Designing an antibody Fv against a FeoA-like domain

The target is a ferrous iron transporter FeoA-like domain-containing protein from Chromatiaceae, possibly just one domain of it.

Target sequence: MDQRVSTSLTLAQLPVGACAVVTRIVGGHELHRKLRGLGIRLGTELRVEHRRGSGLVVSAGNTRIALGGGIVEKLTVSRLDQPS

Starting Fv: VH: EVKLHQSGAELVNPGASVKISCKAPGYTITAFIMEWVKQRPGHGLEWIGEIFTGNGNTNYNEKFKDKATFTADTSSNTAYMQLSSLTSDDSAVYYCAKNLFIYWGQGTTVTVSS VL: DIELTQSPSSMYASLGERVTITCKASQDIEEYLNWFQQKPGKSPKTLIYHAALLEDGVPSRFSGSGSGQDYSLIISSLEFEDMGIYYCLQFYSLPLTFGGGTKLELK

Backbone model:
């Protein structure tokens, strides 16, 4: 079993205030490029700032990024701030 | 834009320990994953493991689990790798990396005298 | 562990030549593979992430392709500054593993 990607935790499932790193993007190269244009790629560290409908506003570094519900369900993440 | 700064070169005796630091620039997200990599001449790159700096969780390459110990200080955005019981096989350049190897430190050369 | 086999281990090529370096994984890694360039005395530099996506600031003569177990890095027209060692890395599963490297030298 693939330990690094086994949880299937999506960005959509994170509570406000959670910090995570993007480990998978479920989609083709066009989605990867679209997200890269927004500043999001595999390995990007995010914090969930606000919920808005089915989507989220996240921060990556100093930039806030609004993501729709369809996109937040395609981002698999690992939490960075979950208590051990 | 992200610069990782590693501590300086080390010349050490066999059997000693060294502790390498890797400082990430400060910003609003202080929890991250730091990766550690070994490079010996002629042996390429080897993944040593990683630390989640926010909670201290680690994943070690089994090859290095009795050699390397990771720690972190989130208040200073610094990760550390301690190498113990040094032998000549531990002489190498050691790198830290962040964001799945998009950002790399400058490397720290460890030389174990024979 | 997932083994990455790079080919060739070293090669000579002429300026302007098309260069292809391959990386074969011991199992399907679903394009979770990056390519790096390392010049003498320098840290590795990411060229390609997720098999085919070009990093910012990397010349367009570099490209990546592949899926499943078979991946390639292509330099469409070799330049002098492309000399160095090229590595692939899989980040599909732990432990993360690198290919053995490909040393690229100019004729």
């Amino acid at each position: 079993m693939d330990q690094r990607v086994s949880t299937s935790l999506t960005l959509a499932q994170l509570p406000v205030g959670a910090c995570a790193v993007v480990t998978r993007i479920v989609g083709g190269h066009e989605l990867h490029r679209k997200l890269r244009g927004l500043g999001i790629r595999l390995g990007t560290e995010l914090r969930v700032e606000h919920r808005r409908g089915s989507g989220l506003v996240v921060s990556a570094g100093n930039t806030r990024i609004a993501l729709g519900g369809g996109i937040v369900e395609k981002l698999t993440v690992s939490r960075l701030d979950q208590p051990s | 834009e992200v610069k990782l700064h590693q501590s300086g070169a080390e010349l050490v005796n066999p059997g000693a320990s060294v502790k390498i630091s890797c400082k990430a620039p400060g910003y609003t997200i202080t929890a991250f994953i730091m990766e550690w990599v070994k490079q010996r001449p002629g042996h390429g790159l080897e993944w040593i493991g990683e630390i989640f700096t926010g909670n201290g969780n680690t994943n070690y390459n089994e090859k290095f689990k009795d050699k390397a110990t990771f720690t972190a200080d989130t208040s200073s955005n610094t990760a550390y790798m301690q190498l113990s019981s040094l032998t000549s096989d531990d002489s190498a350049v050691y790198y830290c990396a962040k964001n799945l190897f998009i950002y790399w430190g400058q490397g720290t050369t460890v030389t174990v005298s024979s | 562990d997932i083994e990455l086999t790079q080919s060739p281990s070293s090669m000579y090529a002429s300026l302007g030549e098309r260069v292809t370096i391959t990386c074969k994984a011991s199992q399907d890694i679903e394009e979770y593979l990056n390519w790096f360039q390392q010049k003498p005395g320098k840290s590795p530099k990411t060229l390609i992430y997720h098999a085919a996506l070009l990093e910012d600031g990397v010349p367009s003569r570099f490209s990546g392709s592949g899926s499943g177990q078979d991946y390639s890095l292509i330099i469409s027209s070799l330049e002098f500054e492309d000399m160095g060692i090229y590595y692939c890395l899989q980040f599909y599963s732990l432990p993360l593993t690198f290919g053995g490297g490909t040393k690229l030298e100019l004729k």

The site spans helices, strands and loops, with arginines (R4, R24, R36, R41), acidic E45 and hydrophobic L42 and L80. All structures and binding changes here are computed, not measured. Numbering is sequential along each chain, and each mutant is compared with the parent sequence, the best design so far.

How do heavy-chain F32→Y and light-chain Y32→H affect the bound state?

Prediction: It is destabilised, and the mutant cannot be reliably placed on the target. Light-chain Y32 hydrogen-bonds to target R24 and rests against R24 and L42, which a smaller histidine may struggle to reach. Heavy-chain F32 only grazes the target.

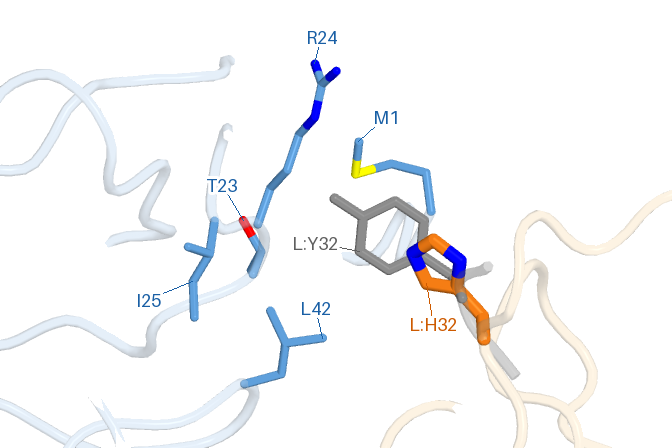
Light-chain Y32→H near target R24 and L42, with the old side chain gray, the new one orange and target residues blue. The close-ups each come from a single predicted structure, whose polar contacts are dashed; the text goes by what most predictions agree on, which may be fewer bonds.

True or false: heavy-chain F52→S and N99→D weaken binding.

Prediction: True, it becomes far weaker, with no dependable pose. Serine gives up the ring covering target L80. Aspartate cannot donate N99's hydrogen bond to the target G43 backbone, and may be repelled by nearby E45.

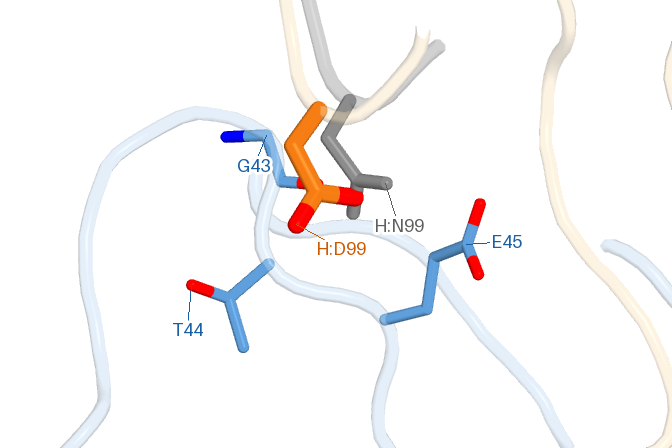
Heavy-chain N99→D near target G43 and E45.

Do heavy-chain L100→I and light-chain Y32→N, Y49→F and L94→I enhance binding?

Prediction: No, they greatly reduce it, leaving the pose uncertain. Y49 loses the hydroxyl that bonds to target R36, and Y32 the ring lying on R24 and L42. The isoleucines reshape side chains that meet target L42 and R4. Any of these could contribute.

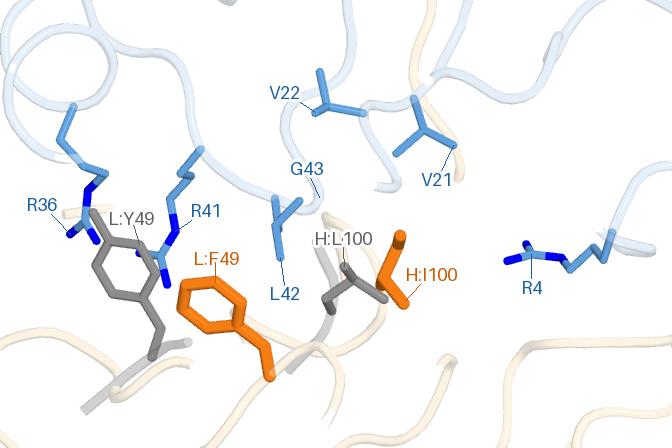
Heavy-chain L100→I and light-chain Y49→F near target R36, R41 and L42.

What do heavy-chain I33→F and K98→N, with light-chain S93→H and L94→E, do to the bound state?

Prediction: It is strongly destabilised, and no clear pose emerges. Neutral asparagine cannot keep K98's salt bridge to target E45, and phenylalanine may crowd L80. Glutamate could in principle pair with target R4, but evidently does not rescue the combination.

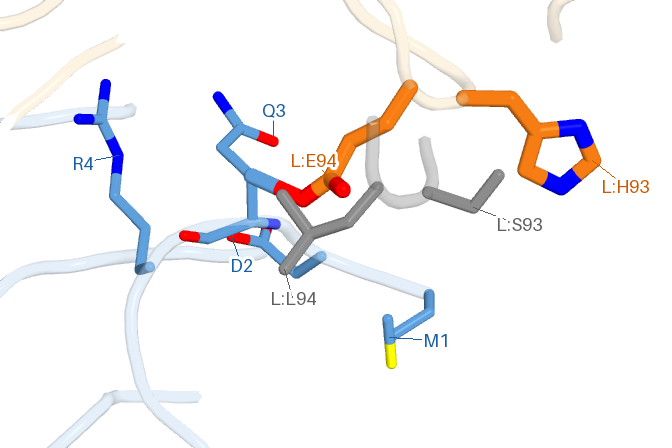
Light-chain L94→E and S93→H near target D2, Q3 and R4.

True or false: light-chain Y49→K and S93→T make the Fv a weaker binder.

Prediction: True, much weaker, with no trustworthy placement. S93 only brushes target D2, so the likelier cause is lysine bringing positive charge to where Y49 lies against target R36 and R41.

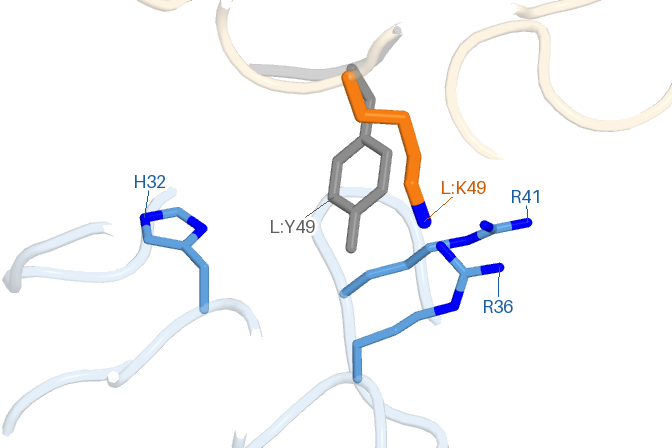
Light-chain Y49→K laid onto the parent's pose, near target R36 and R41.

Does the mutant with heavy-chain Y103→D and light-chain E55→Y bind more tightly?

Prediction: No, binding drops sharply and the pose is unresolved. Tyrosine removes E55's salt bridges to target R36 and R41. An aspartate replacing Y103, which only skims R41, apparently cannot compensate.

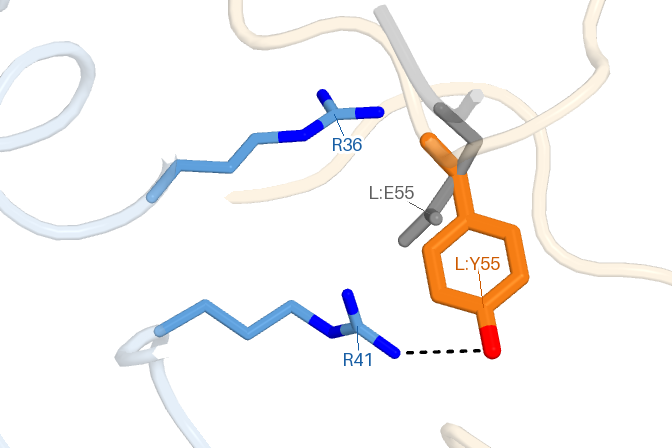
Light-chain E55→Y near target R36 and R41.

How would you characterise the impact of heavy-chain I29→S with light-chain F91→Y, Y92→N and S93→T?

Prediction: The bound state is stabilised, and this mutant becomes the parent sequence. S29 trades nonpolar contact with target E45, L46 and R47 for a hydrogen bond to E45. N92 bonds to target R24 and the M1 backbone, where tyrosine made only glancing contact. Y91 still rests on L42, T93 stays peripheral, and light-chain Y32 gains a bond to the target I25 backbone. Small polar groups seem to suit these charged neighbours, though no mutation earns individual credit.

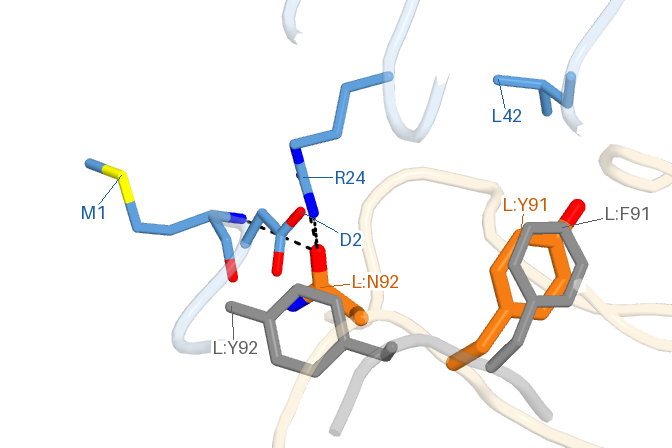
Light-chain Y92→N and F91→Y near target M1, R24 and L42.

True or false: heavy-chain S29→R and E35→Q, with light-chain Y49→K and L94→E, weaken binding.

Prediction: True, severely, and the pose is unreliable. Glutamine forfeits E35's salt bridge to target R4, while lysine again faces R36 and R41. S29's bond to E45 and L94's contact with Q3 and R4 are also put at risk.

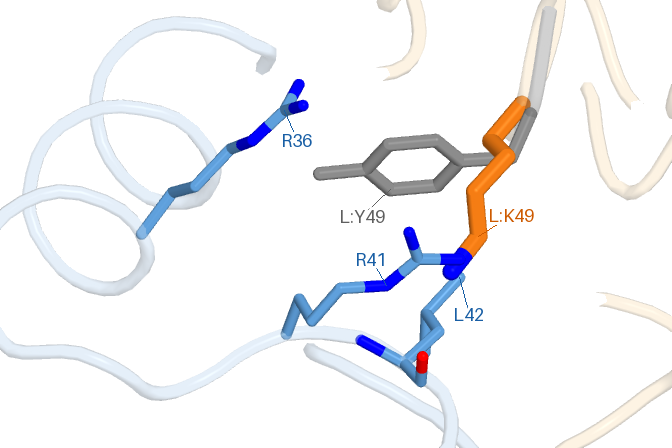
Light-chain Y49→K laid onto the parent's pose, near target R36, R41 and L42.

Do heavy-chain S29→A and light-chain E31→K, Y49→F and T93→K enhance binding?

Prediction: No, they reduce it greatly, without a credible pose. The groups that hydrogen-bond to target E45, H29 and R36 are all replaced, and the added lysines probably suit this arginine-rich surface poorly.

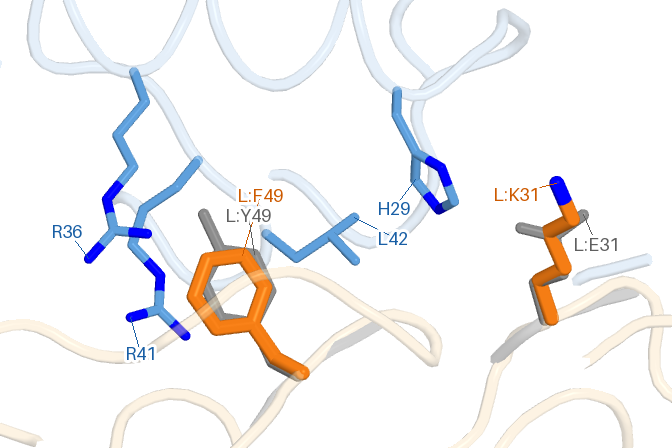
Light-chain Y49→F and E31→K laid onto the parent's pose, near target H29, R36 and R41.

How does the bound state respond to heavy-chain K98→N and light-chain E31→I?

Prediction: It is greatly destabilised, and the placement is uncertain. Asparagine lacks the charge to pair with target E45, and isoleucine cannot hydrogen-bond to H29. Either loss could matter.

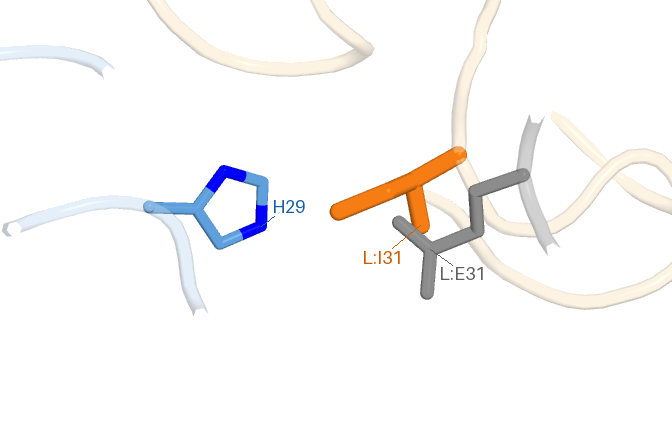
Light-chain E31→I near target H29.

True or false: light-chain E55→D and N92→K weaken binding.

Prediction: True, it becomes weaker. D55 forms salt bridges to target R36 and R41, whereas E55 in this parent reaches only R41. K92, however, loses the bond to M1 and holds R24 through its backbone. Light-chain E30 also loses its salt bridge to R24, suggesting that lysine disturbs this arginine's surroundings.

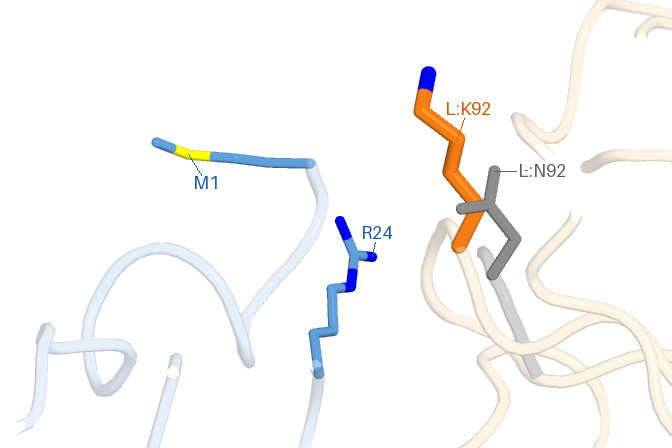
Light-chain N92→K near target M1 and R24.

Does the heavy-chain F52→V and T58→I mutant enhance binding?

Prediction: Yes, it does, and it becomes the parent sequence. F52, by now against target R4 and S78, gives way to a valine that settles on L80. I58 makes no lasting target contact. A compact hydrophobic group plausibly fits L80, offering nonpolar surface that the earlier serine lacks, although valine is not tested alone.

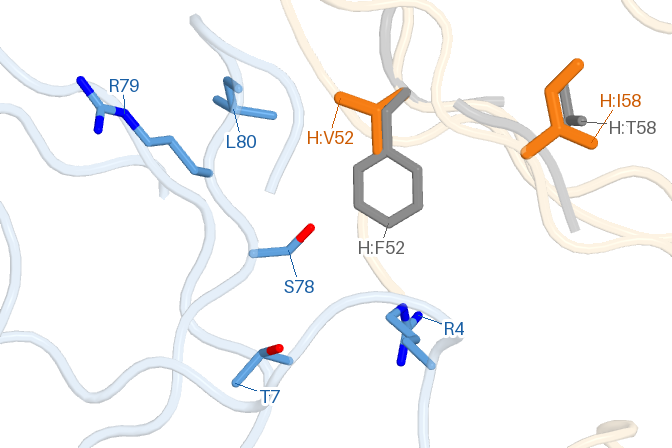
Heavy-chain F52→V and T58→I near target R4, S78 and L80.

What is the impact of heavy-chain I33→L and light-chain L53→F on the bound state?

Prediction: It is stabilised, and both mutations pass into the parent sequence. L33 keeps isoleucine's current contact with target V21. F53 covers target H29 and H32 and extends to R33, plausibly because a flat ring lies well against histidine and arginine. Heavy-chain N55 gains a bond to the target D81 backbone, while light-chain H50 loses one to H32.

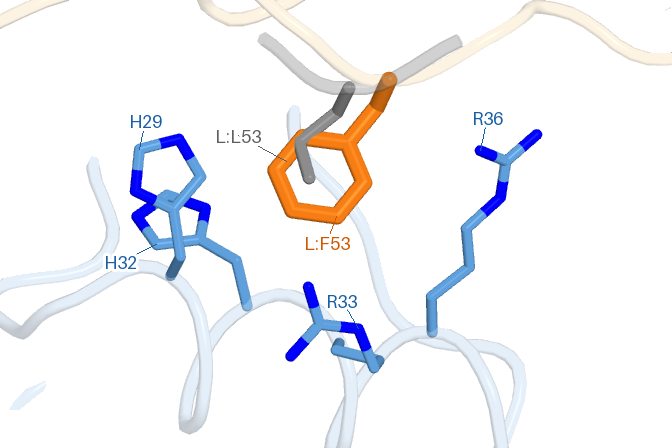
Light-chain L53→F near target H29, H32 and R33.

True or false: heavy-chain K98→N and light-chain Y49→R make binding weaker.

Prediction: True, far weaker. N98 drifts out of contact, losing the salt bridge to target E45. R49 bonds to the target L42 backbone, but abandons R36 and sits close to positively charged R41. Lost attraction and new repulsion probably both count.

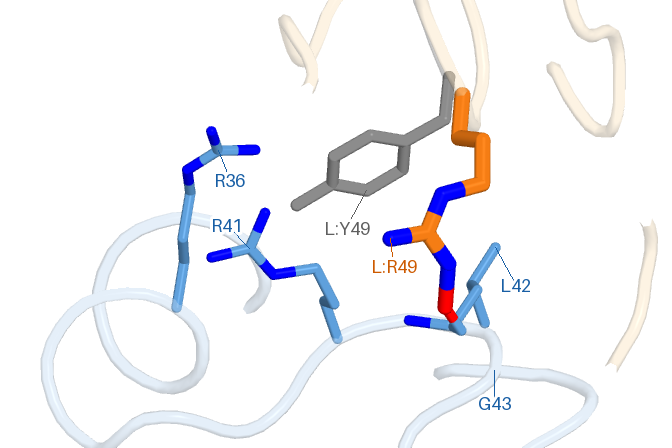
Light-chain Y49→R near target R36, R41 and L42.

Do heavy-chain L33→Y and light-chain Y49→W, T93→Q and L94→S enhance binding?

Prediction: No, they reduce it greatly. Y33 adds a hydrogen bond to target R4, but S94 gives up leucine's snug contact with Q3 and R4, and Q93 holds nothing steadily. W49 covers R36, R41 and L42 without bonding to R36. Every replacement tried for Y49 lacks that combination of ring and hydroxyl, hinting that both matter, though none is tested alone.

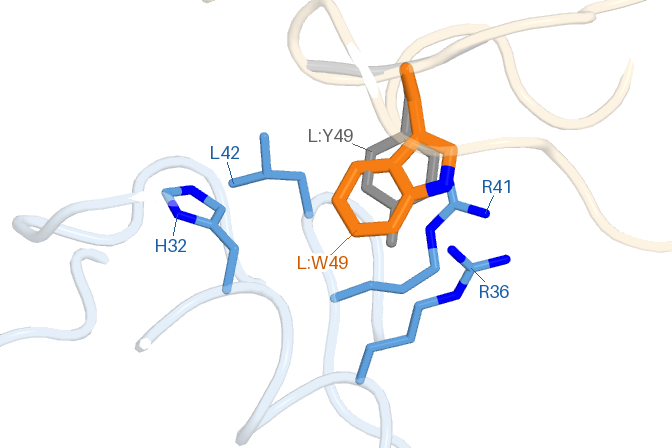
Light-chain Y49→W near target R36, R41 and L42.

How would you describe the effect of heavy-chain F32→I and L100→F on the bound state?

Prediction: It is strongly destabilised. I32 remains marginal, while F100 adds target R4 and G43 to leucine's contacts with T23 and L42. Neighbouring heavy-chain N99 loses its hold on E45, and I102 on G43, so the ring may displace its own loop.

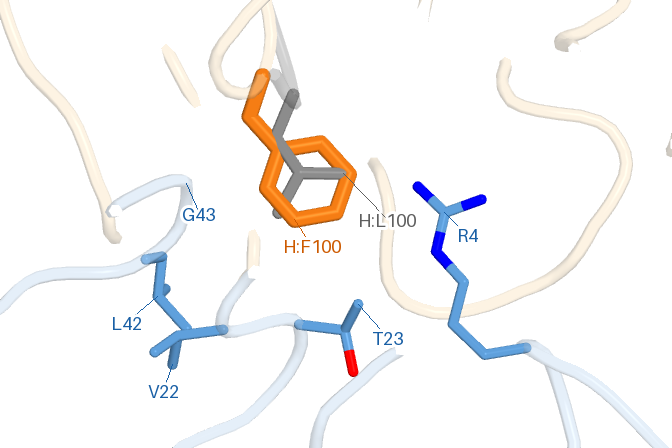
Heavy-chain L100→F near target R4, T23, L42 and G43.

True or false: heavy-chain N55→A and light-chain Y91→L weaken binding.

Prediction: False; binding barely shifts, and the parent sequence stays. A55 loses the bonds to the target R79 and D81 backbone but forms a backbone-to-backbone bond with L80. L91 leaves target L42, and light-chain H50 regains its bond to H32. These changes may offset each other.

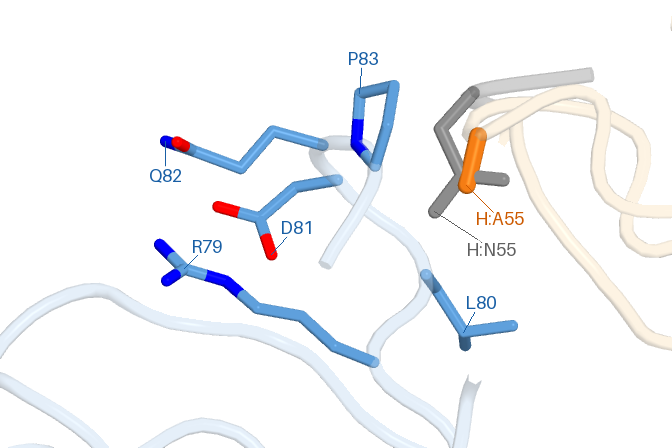
Heavy-chain N55→A near target R79, L80 and D81.

Does the heavy-chain G54→L and L100→Y mutant enhance binding?

Prediction: No, it reduces binding greatly. L54 reaches target D81, but Y100 keeps only T23 and loses L42. Heavy-chain L33 leaves V21, and E50 loses its salt bridge to R4. With isoleucine and phenylalanine also appearing in poorer mutants, position 100 seems to need leucine's shape, though replacing flexible G54 may contribute.

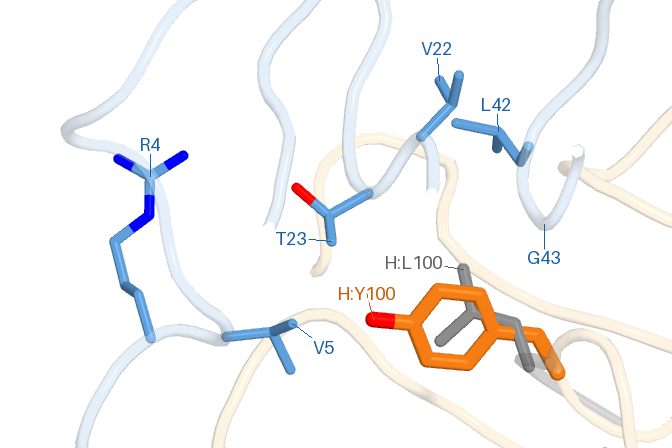
Heavy-chain L100→Y near target T23, L42 and G43.

The best design carries heavy-chain I29→S, I33→L, F52→V and T58→I, and light-chain L53→F, F91→Y, Y92→N and S93→T. It is predicted to bind far better than the starting Fv, and its interface is modelled with confidence.

Final Fv: VH: EVKLHQSGAELVNPGASVKISCKAPGYTSTAFLMEWVKQRPGHGLEWIGEIVTGNGNINYNEKFKDKATFTADTSSNTAYMQLSSLTSDDSAVYYCAKNLFIYWGQGTTVTVSS VL: DIELTQSPSSMYASLGERVTITCKASQDIEEYLNWFQQKPGKSPKTLIYHAAFLEDGVPSRFSGSGSGQDYSLIISSLEFEDMGIYYCLQYNTLPLTFGGGTKLELK

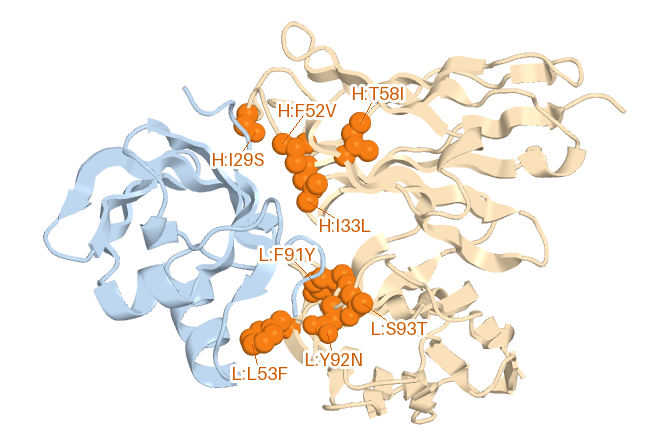
The final complex, with the target pale blue, the binder pale orange and side chains that differ from the start as orange spheres.

What does this target want from a binder? The predictions favor acidic partners for its arginines: heavy-chain E50 for R4, and light-chain E30 for R24, E55 for R41 and D56 for R36. They favor tyrosine at light-chain 32 and 49, small polar N92 beside target R24, and light-chain E31 and F53 along the H29 helix. Target E45 is best met by heavy-chain K98, supported by hydrogen bonds from S29 and N99. Modest hydrophobic side chains suit the nonpolar spots: heavy-chain L33 on V21, V52 on L80 and L100 on T23 and L42, with light-chain L94 against Q3 and R4.

Because mutations always come in groups, these preferences are inferences. The predictions argue against positive charge at light-chain 49 or 92, removing the charge at heavy-chain 98 or light-chain 55, and bulky rings at heavy-chain 33 or 100, even when a ring touches more of the target.